# Side-chain replacements in a minibinder against an AsnC-type protein

The target is an HTH AsnC-type domain-containing protein from Pseudomonadota, and the sequence shown may be only one domain of it. The site consists of a β-strand, the loop that follows it, and neighboring helices. The 94-residue binder pairs its second strand with the target strand and lays its third helix alongside.

Target sequence: MTRKGSAAELDAIDRKLMAALRENSRLPVSQLATMLDIPRAQVYARLERLESEGVIDGYTVRLGQAYSKTRLRAHVMIKTLPRLCQEVEMKLPDIPEVSAVYAISGEYDIIVMVEAADSIEMNELINRIGLLEGVERTTTSIILAAKLER

Starting binder: HGVRALAADIARYIAERAAELGLLNENLYGSIRLGARISVEGNEVTVILPIEQEASDLEDPEAREALRRLFAFFQEVFHKIEELEAEYNRARAQ

The predicted pose of the binder on its target:
Amino acid sequence: MTRKGSAAELDAIDRKLMAALRENSRLPVSQLATMLDIPRAQVYARLERLESEGVIDGYTVRLGQAYSKTRLRAHVMIKTLPRLCQEVEMKLPDIPEVSAVYAISGEYDIIVMVEAADSIEMNELINRIGLLEGVERTTTSIILAAKLER
Amino acid sequence: HGVRALAADIARYIAERAAELGLLNENLYGSIRLGARISVEGNEVTVILPIEQEASDLEDPEAREALRRLFAFFQEVFHKIEELEAEYNRARAQ
Repeated sequence: MTRKGSAAELDAIDRKLMAALRENSRLPVSQLATMLDIPRAQVYARLERLESEGVIDGYTVRLGQAYSKTRLRAHVMIKTLPRLCQEVEMKLPDIPEVSAVYAISGEYDIIVMVEAADSIEMNELINRIGLLEGVERTTTSIILAAKLER
Repeated sequence: HGVRALAADIARYIAERAAELGLLNENLYGSIRLGARISVEGNEVTVILPIEQEASDLEDPEAREALRRLFAFFQEVFHKIEELEAEYNRARAQ
């Protein structure tokens, strides 16, 4: 089964529009229209269609290194009860500190990436994840780095 | 080189401070363990502090306290790494 908004339904202008937004999603419609050499009304219509059809599922931010460096970062590997794995996967994105959720195979079922402001917040976050119905075990890896400048 | 010395200082701090806090001795509850992996790639030191825990541990107040102590220790390590990083970078700039 193909995903909604497959490449067979997109034309070249749609692809250029999405590429421009990938570079900078804050581009005003007037600038997009100029870049694509189409009327502003057509840009609005294409964006509305791409969003309503689910080709564009949402927008996100790329956090700066200076901000991210002030935070504790971790990945959490989660072992779930088999019948509850999908339910756990669906709940994890609702947690604000969770930046990514991956289903995996092997000893663990899910990996999540998390950030927290400090150790108190991180501990509370890990406990919240571990207490979700269906979670059997977690392995949390706190990731710290230091970099020497040239 | 400086990056290997930085990694050694971080490793030494972790080992010494964990010992001072009693985190190197096995606690008697659950599977909670302190580990540390330190690697150097190029001019960057990466420190990974794994904690494995069972869901049942999170319902036990003593296990939760042990986890709180570990996370507080991780905060100390985080701050020490920042301190050492700044110290080493200042020395290199001179």

All structures and changes in binding described here are computed, and none has been checked by experiment. Each variant makes replacements in the current lead, the best-ranked binder so far.

## Glutamine in place of Phe78, asparagine in place of Glu82

In the binder's third helix, Phe78 rests against target Leu72 and Leu144, while Glu82 grazes target Lys69. The pair of replacements is predicted to improve binding, and the variant becomes the current lead.

Gln78 keeps both leucine contacts and hydrogen-bonds to the target backbone at Lys69 and Arg71. Asn82 also bonds to the backbone of target Lys69. Amides may suit this exposed backbone, but neither replacement can be credited alone.

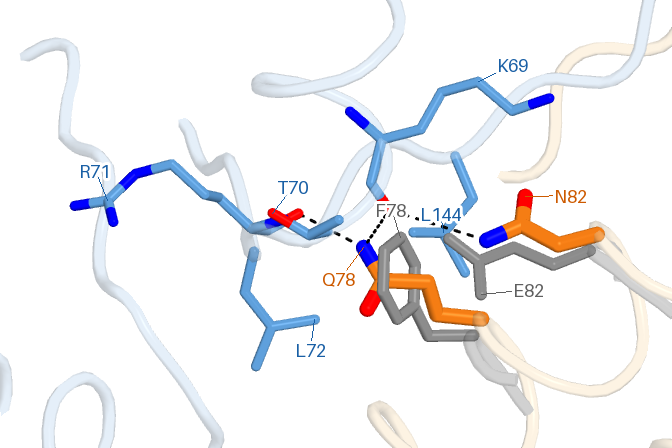
Gln78 and Asn82 (orange) in place of Phe78 and Glu82 (gray), with target Lys69, Arg71, Leu72 and Leu144 (blue). Dashes in these pictures mark polar contacts in a single prediction; the description keeps to bonds found in a majority of the models.

## Leucine in place of Gln78

Gln78 touches both the target backbone and target Leu72 and Leu144. With leucine here, the variant ranks about the same, and glutamine stays. Leu78 retains the leucine contacts without the hydrogen bonds, so the earlier gain may owe more to removing the aromatic ring, or to Asn82, than to those bonds.

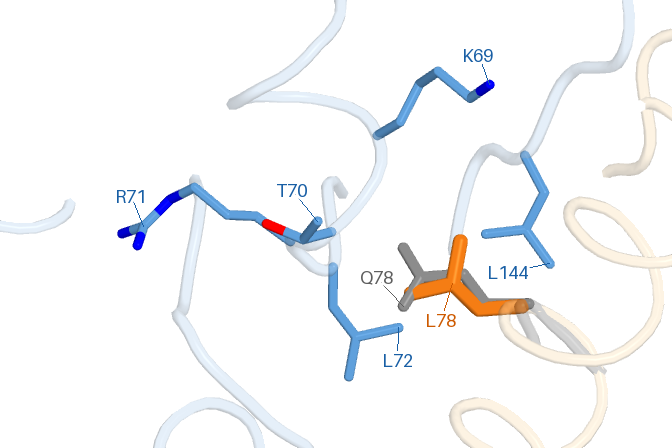
Leucine in place of Gln78, with target Lys69, Arg71, Leu72 and Leu144.

## Aspartate in place of Glu44

Glu44, on the pairing strand, lies against target Lys147. The calculation has no clear preference for the shorter acid, which is not kept. Asp44 forms a salt bridge with that lysine, but competition from water may leave little net benefit.

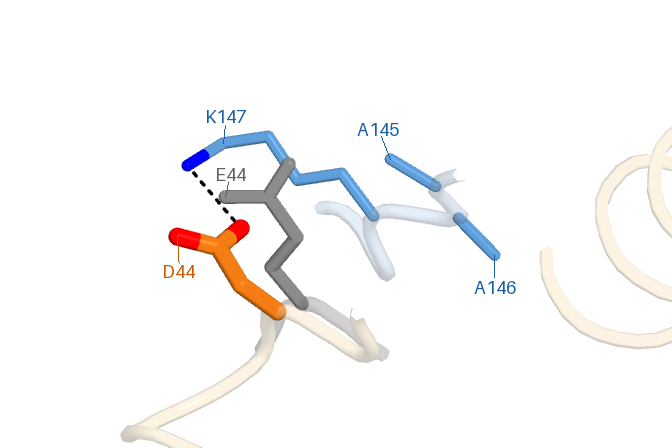
Aspartate in place of Glu44, beside target Ala145, Ala146 and Lys147.

## Lysine in place of Glu52

Farther along the strand, Glu52 forms a salt bridge with target Arg137. Reversing the charge leaves predicted binding about level, and the current lead stands. Lys52 sits near the like-charged arginine, which suggests that this charge pairing matters little.

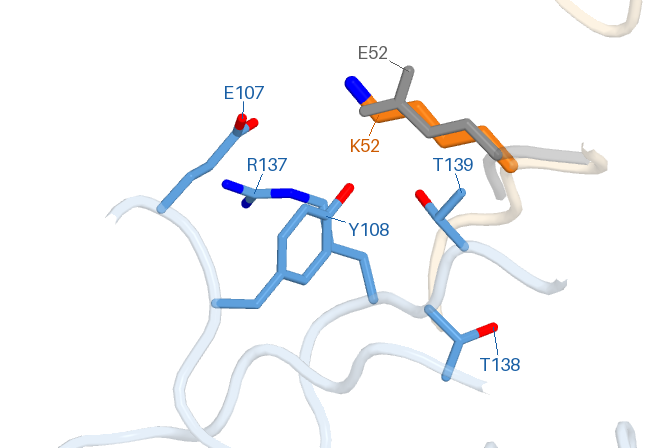
Lysine in place of Glu52, near target Arg137, Thr138 and Thr139.

## Proline in place of Tyr29

Tyr29 occupies a binder loop and has no lasting contact with the target. The proline variant ranks better and is carried forward.

Pro29 makes no steady contact either. Elsewhere, binder Glu52 leaves target Arg137 for Thr139, and binder Gln53 loses a side-chain hydrogen bond to target Thr138. These shifts do not explain the gain, though proline may help by restricting the loop's shape.

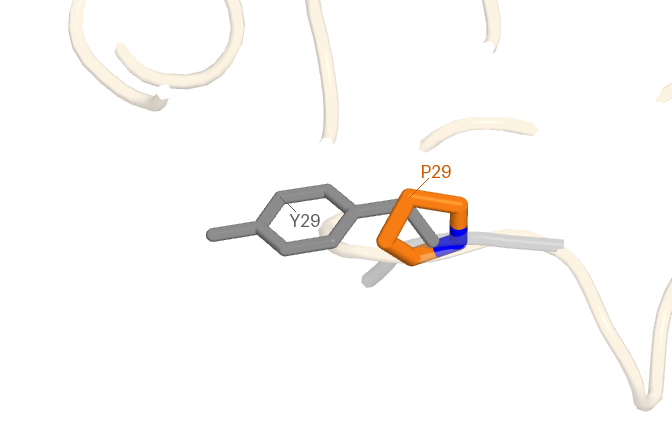
Proline in place of Tyr29, with no target residue close enough to show.

## Tyrosine in place of Ala55, methionine in place of Ile81

Ala55, in the second helix, touches target Glu136 and pairs with its backbone. Ile81, in the third, meets target Leu144 and Ala146. Together the replacements are neutral in the calculation, and neither is retained.

Tyr55 additionally reaches target Leu131, while Met81 trades target Ala146 for Ala145. The two effects could be small or could cancel.

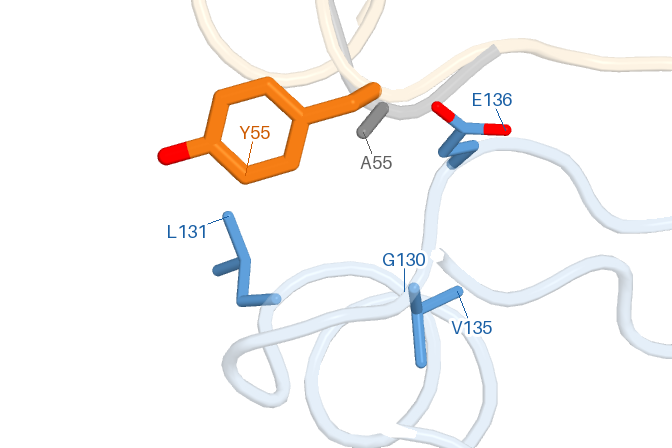
Tyrosine in place of Ala55, near target Leu131 and Glu136.

## Lysine in place of Ala55

This variant changes only Ala55, the partner of target Glu136. Its rank is essentially unchanged, so alanine remains. Lys55 preserves the backbone hydrogen bond but loses the accompanying packing. All three residues tried here make that bond, which may explain the tolerance.

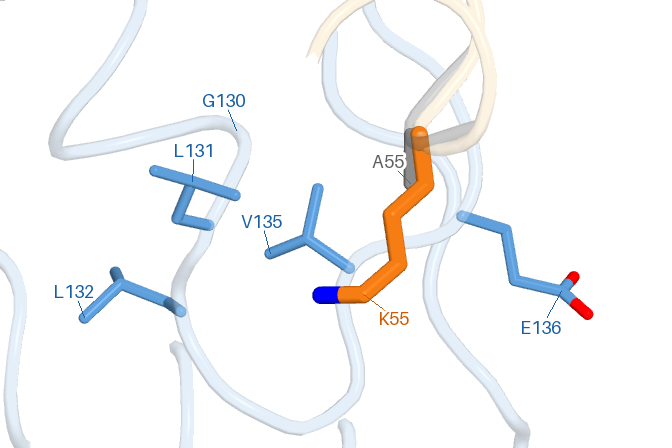
Lysine in place of Ala55, near target Leu131, Val135 and Glu136.

## Alanine in place of Phe74

Phe74 projects from the third helix onto target Ile142. Alanine is favored by the calculation and joins the current lead.

Ala74 still touches that isoleucine, and binder Ile48 now meets target Ser141 and Ile143. Removing the bulky ring plausibly lets the paired strands settle together more closely.

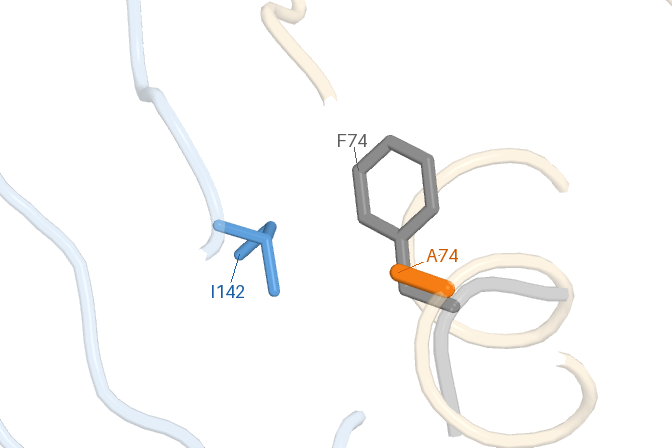
Alanine in place of Phe74, beside target Ile142.

## Alanine in place of Thr46, threonine in place of Asn89

Thr46, on the strand, only brushes target Leu144 and Ala145. Asn89, in the third helix, bonds to the target backbone at Lys147 and Glu149 and lies against Leu148 and Glu149. Predicted binding hardly changes, and both replacements are set aside.

Ala46 remains marginal, and Thr89 keeps only a glancing contact with target Leu148. The lost hydrogen bonds appear dispensable, unless Ala46 compensates.

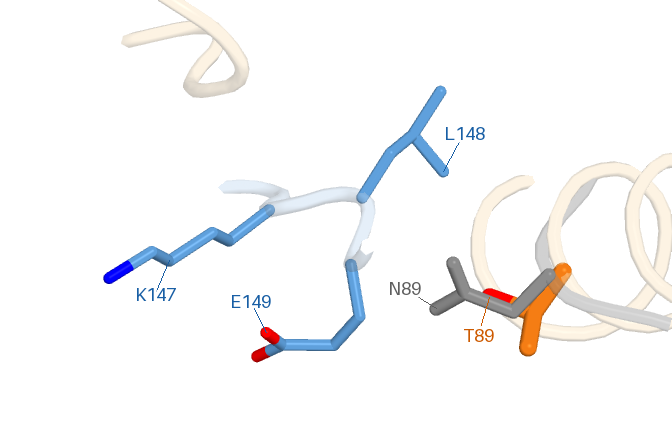
Threonine in place of Asn89, with target Lys147, Leu148 and Glu149.

## Glutamine in place of Asn43

The loop residue Asn43 touches target Leu148 and shares a backbone hydrogen bond with it. The longer amide ranks level with the current lead and is not adopted. Gln43 makes the same contacts, consistent with an interaction that depends mostly on backbone.

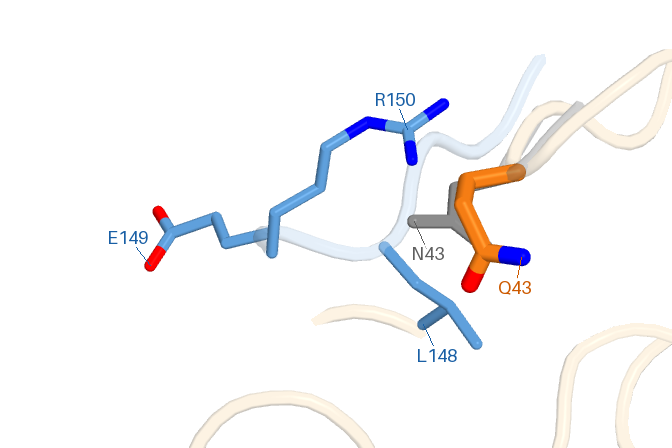
Glutamine in place of Asn43, near target Leu148, Glu149 and Arg150.

## Leucine in place of Glu85

From the third helix, Glu85 forms a salt bridge with target Lys69, touches target Ala146 and bonds to the backbone of target Lys147. Leucine is neither favored nor disfavored, so glutamate stays.

Leu85 gives up the polar interactions and rests on target Ala146 and Leu148, while binder Asn89 loses some contacts. Nonpolar packing may offset these losses.

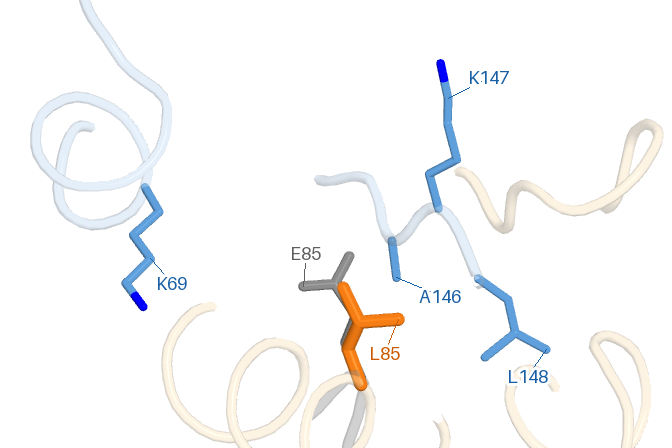
Leucine in place of Glu85, with target Lys69, Ala146 and Leu148.

## Serine in place of Glu52, threonine in place of Arg68

Glu52 now lies against target Thr139, and Arg68, in the third helix, scarcely reaches target Asn123. The variant ranks much as the current lead does and is not kept. Each new residue hydrogen-bonds to its predecessor's neighbor, perhaps merely replacing bonds to water.

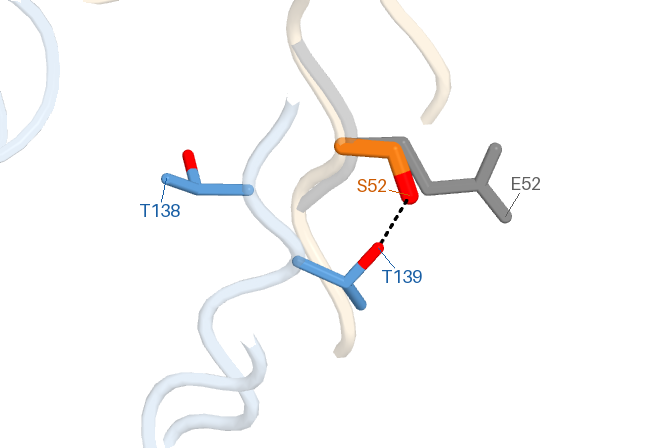
Serine in place of Glu52, beside target Thr138 and Thr139.

## Tyrosine in place of Glu83

Glu83 belongs to the third helix but has no stable target contact. Tyrosine makes no appreciable difference to predicted binding and is dropped. The ring also finds no lasting partner, as expected outside the interface.

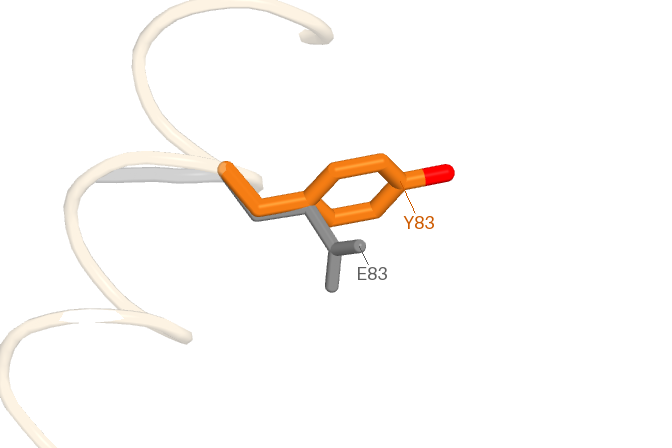
Tyrosine in place of Glu83, with no target residue near enough to draw.

## Asparagine in place of Gln53

On the strand, Gln53 pairs with the backbone of target Thr138. Shortening it leaves the ranking about the same, and glutamine is retained.

Asn53 adds a side-chain hydrogen bond to that threonine. Meanwhile, binder Glu52 returns from target Thr139 to Arg137, and binder Ile48 loses target Ser141. Contacts seem to be exchanged without net gain.

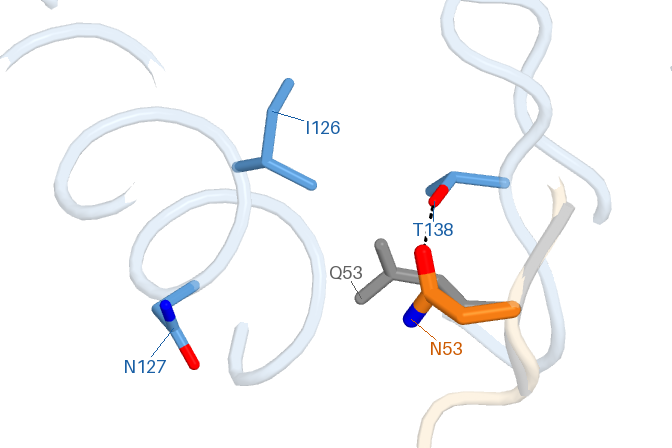
Asparagine in place of Gln53, with target Ile126, Asn127 and Thr138.

## Glycine in place of Glu44, aspartate in place of Glu85

Glu44 touches target Lys147, while Glu85 engages target Lys69, Ala146 and Lys147. The calculation treats the double replacement as roughly equivalent, and the current lead holds.

Gly44 makes little contact. Asp85 keeps the salt bridge and the alanine contact, but neither it nor binder Asn89 bonds to the backbone of target Lys147. Interactions with that lysine probably contribute little.

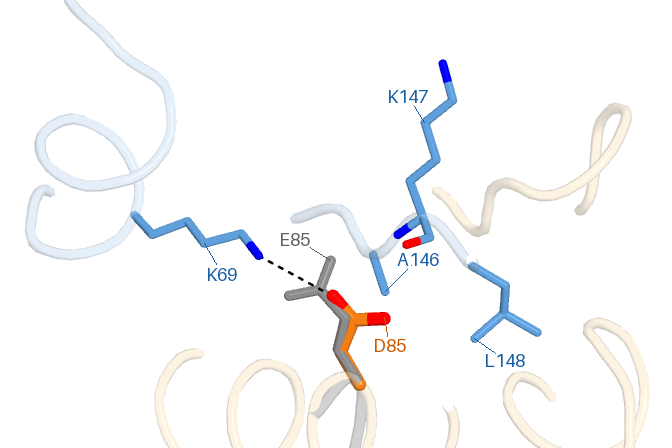
Aspartate in place of Glu85, with target Lys69, Ala146 and Lys147.

## Isoleucine in place of Leu6

Leu6, in the first helix, sits against target Leu148. Its isomer ranks about equally and is not carried forward. Ile6 preserves the contact, while binder Arg92 shifts from target Leu148 to Arg150. Either aliphatic shape appears to fit.

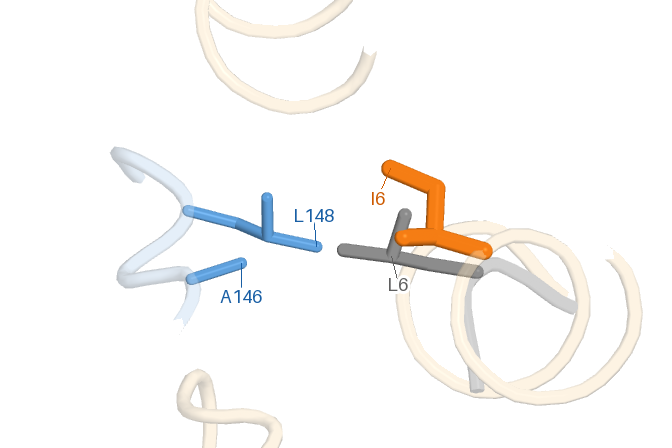
Isoleucine in place of Leu6, near target Ala146 and Leu148.

## The resulting design and the target's preferences

The best design carries Pro29, Ala74, Gln78 and Asn82. It ranks far better than the starting binder, and its interface is predicted with confidence.

Final binder: HGVRALAADIARYIAERAAELGLLNENLPGSIRLGARISVEGNEVTVILPIEQEASDLEDPEAREALRRLFAFAQEVQHKINELEAEYNRARAQ

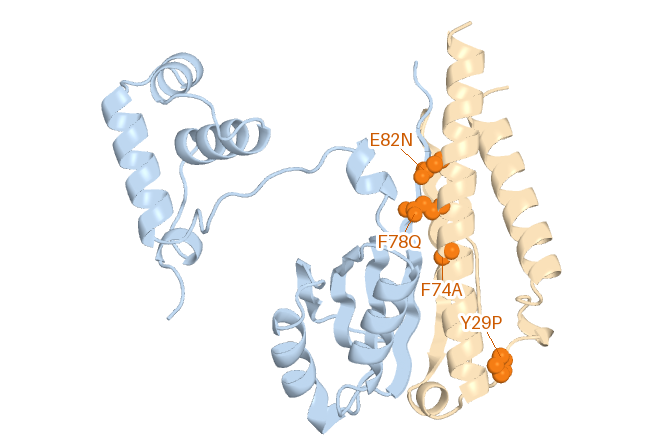
The final complex, with the target pale blue, the binder pale orange and the side chains that differ from the start as orange spheres.

The modelled interface rests on strand pairing. Binder residues 43 to 55 use alternate positions to bond with the target backbone from Leu148 to Glu136. Nonpolar side chains surround this seam: binder Leu58 meets target Leu131, binder Phe71 covers target Met122, Ile126 and Ile142, binder Val47, Val77 and Ile81 gather around target Leu144, and binder Leu6 and Tyr88 flank target Leu148. Most of these were never varied, so their importance is inferred from the structure.

The predictions favor a small side chain at binder position 74 and proline at loop position 29. They also favor glutamine or leucine at 78 together with asparagine at 82. They argue against phenylalanine at 74 and against combining Phe78 with Glu82. Extra salt bridges or side-chain hydrogen bonds along the strand bring no clear predicted benefit, so a close, uncrowded fit appears to matter more than added polar contacts.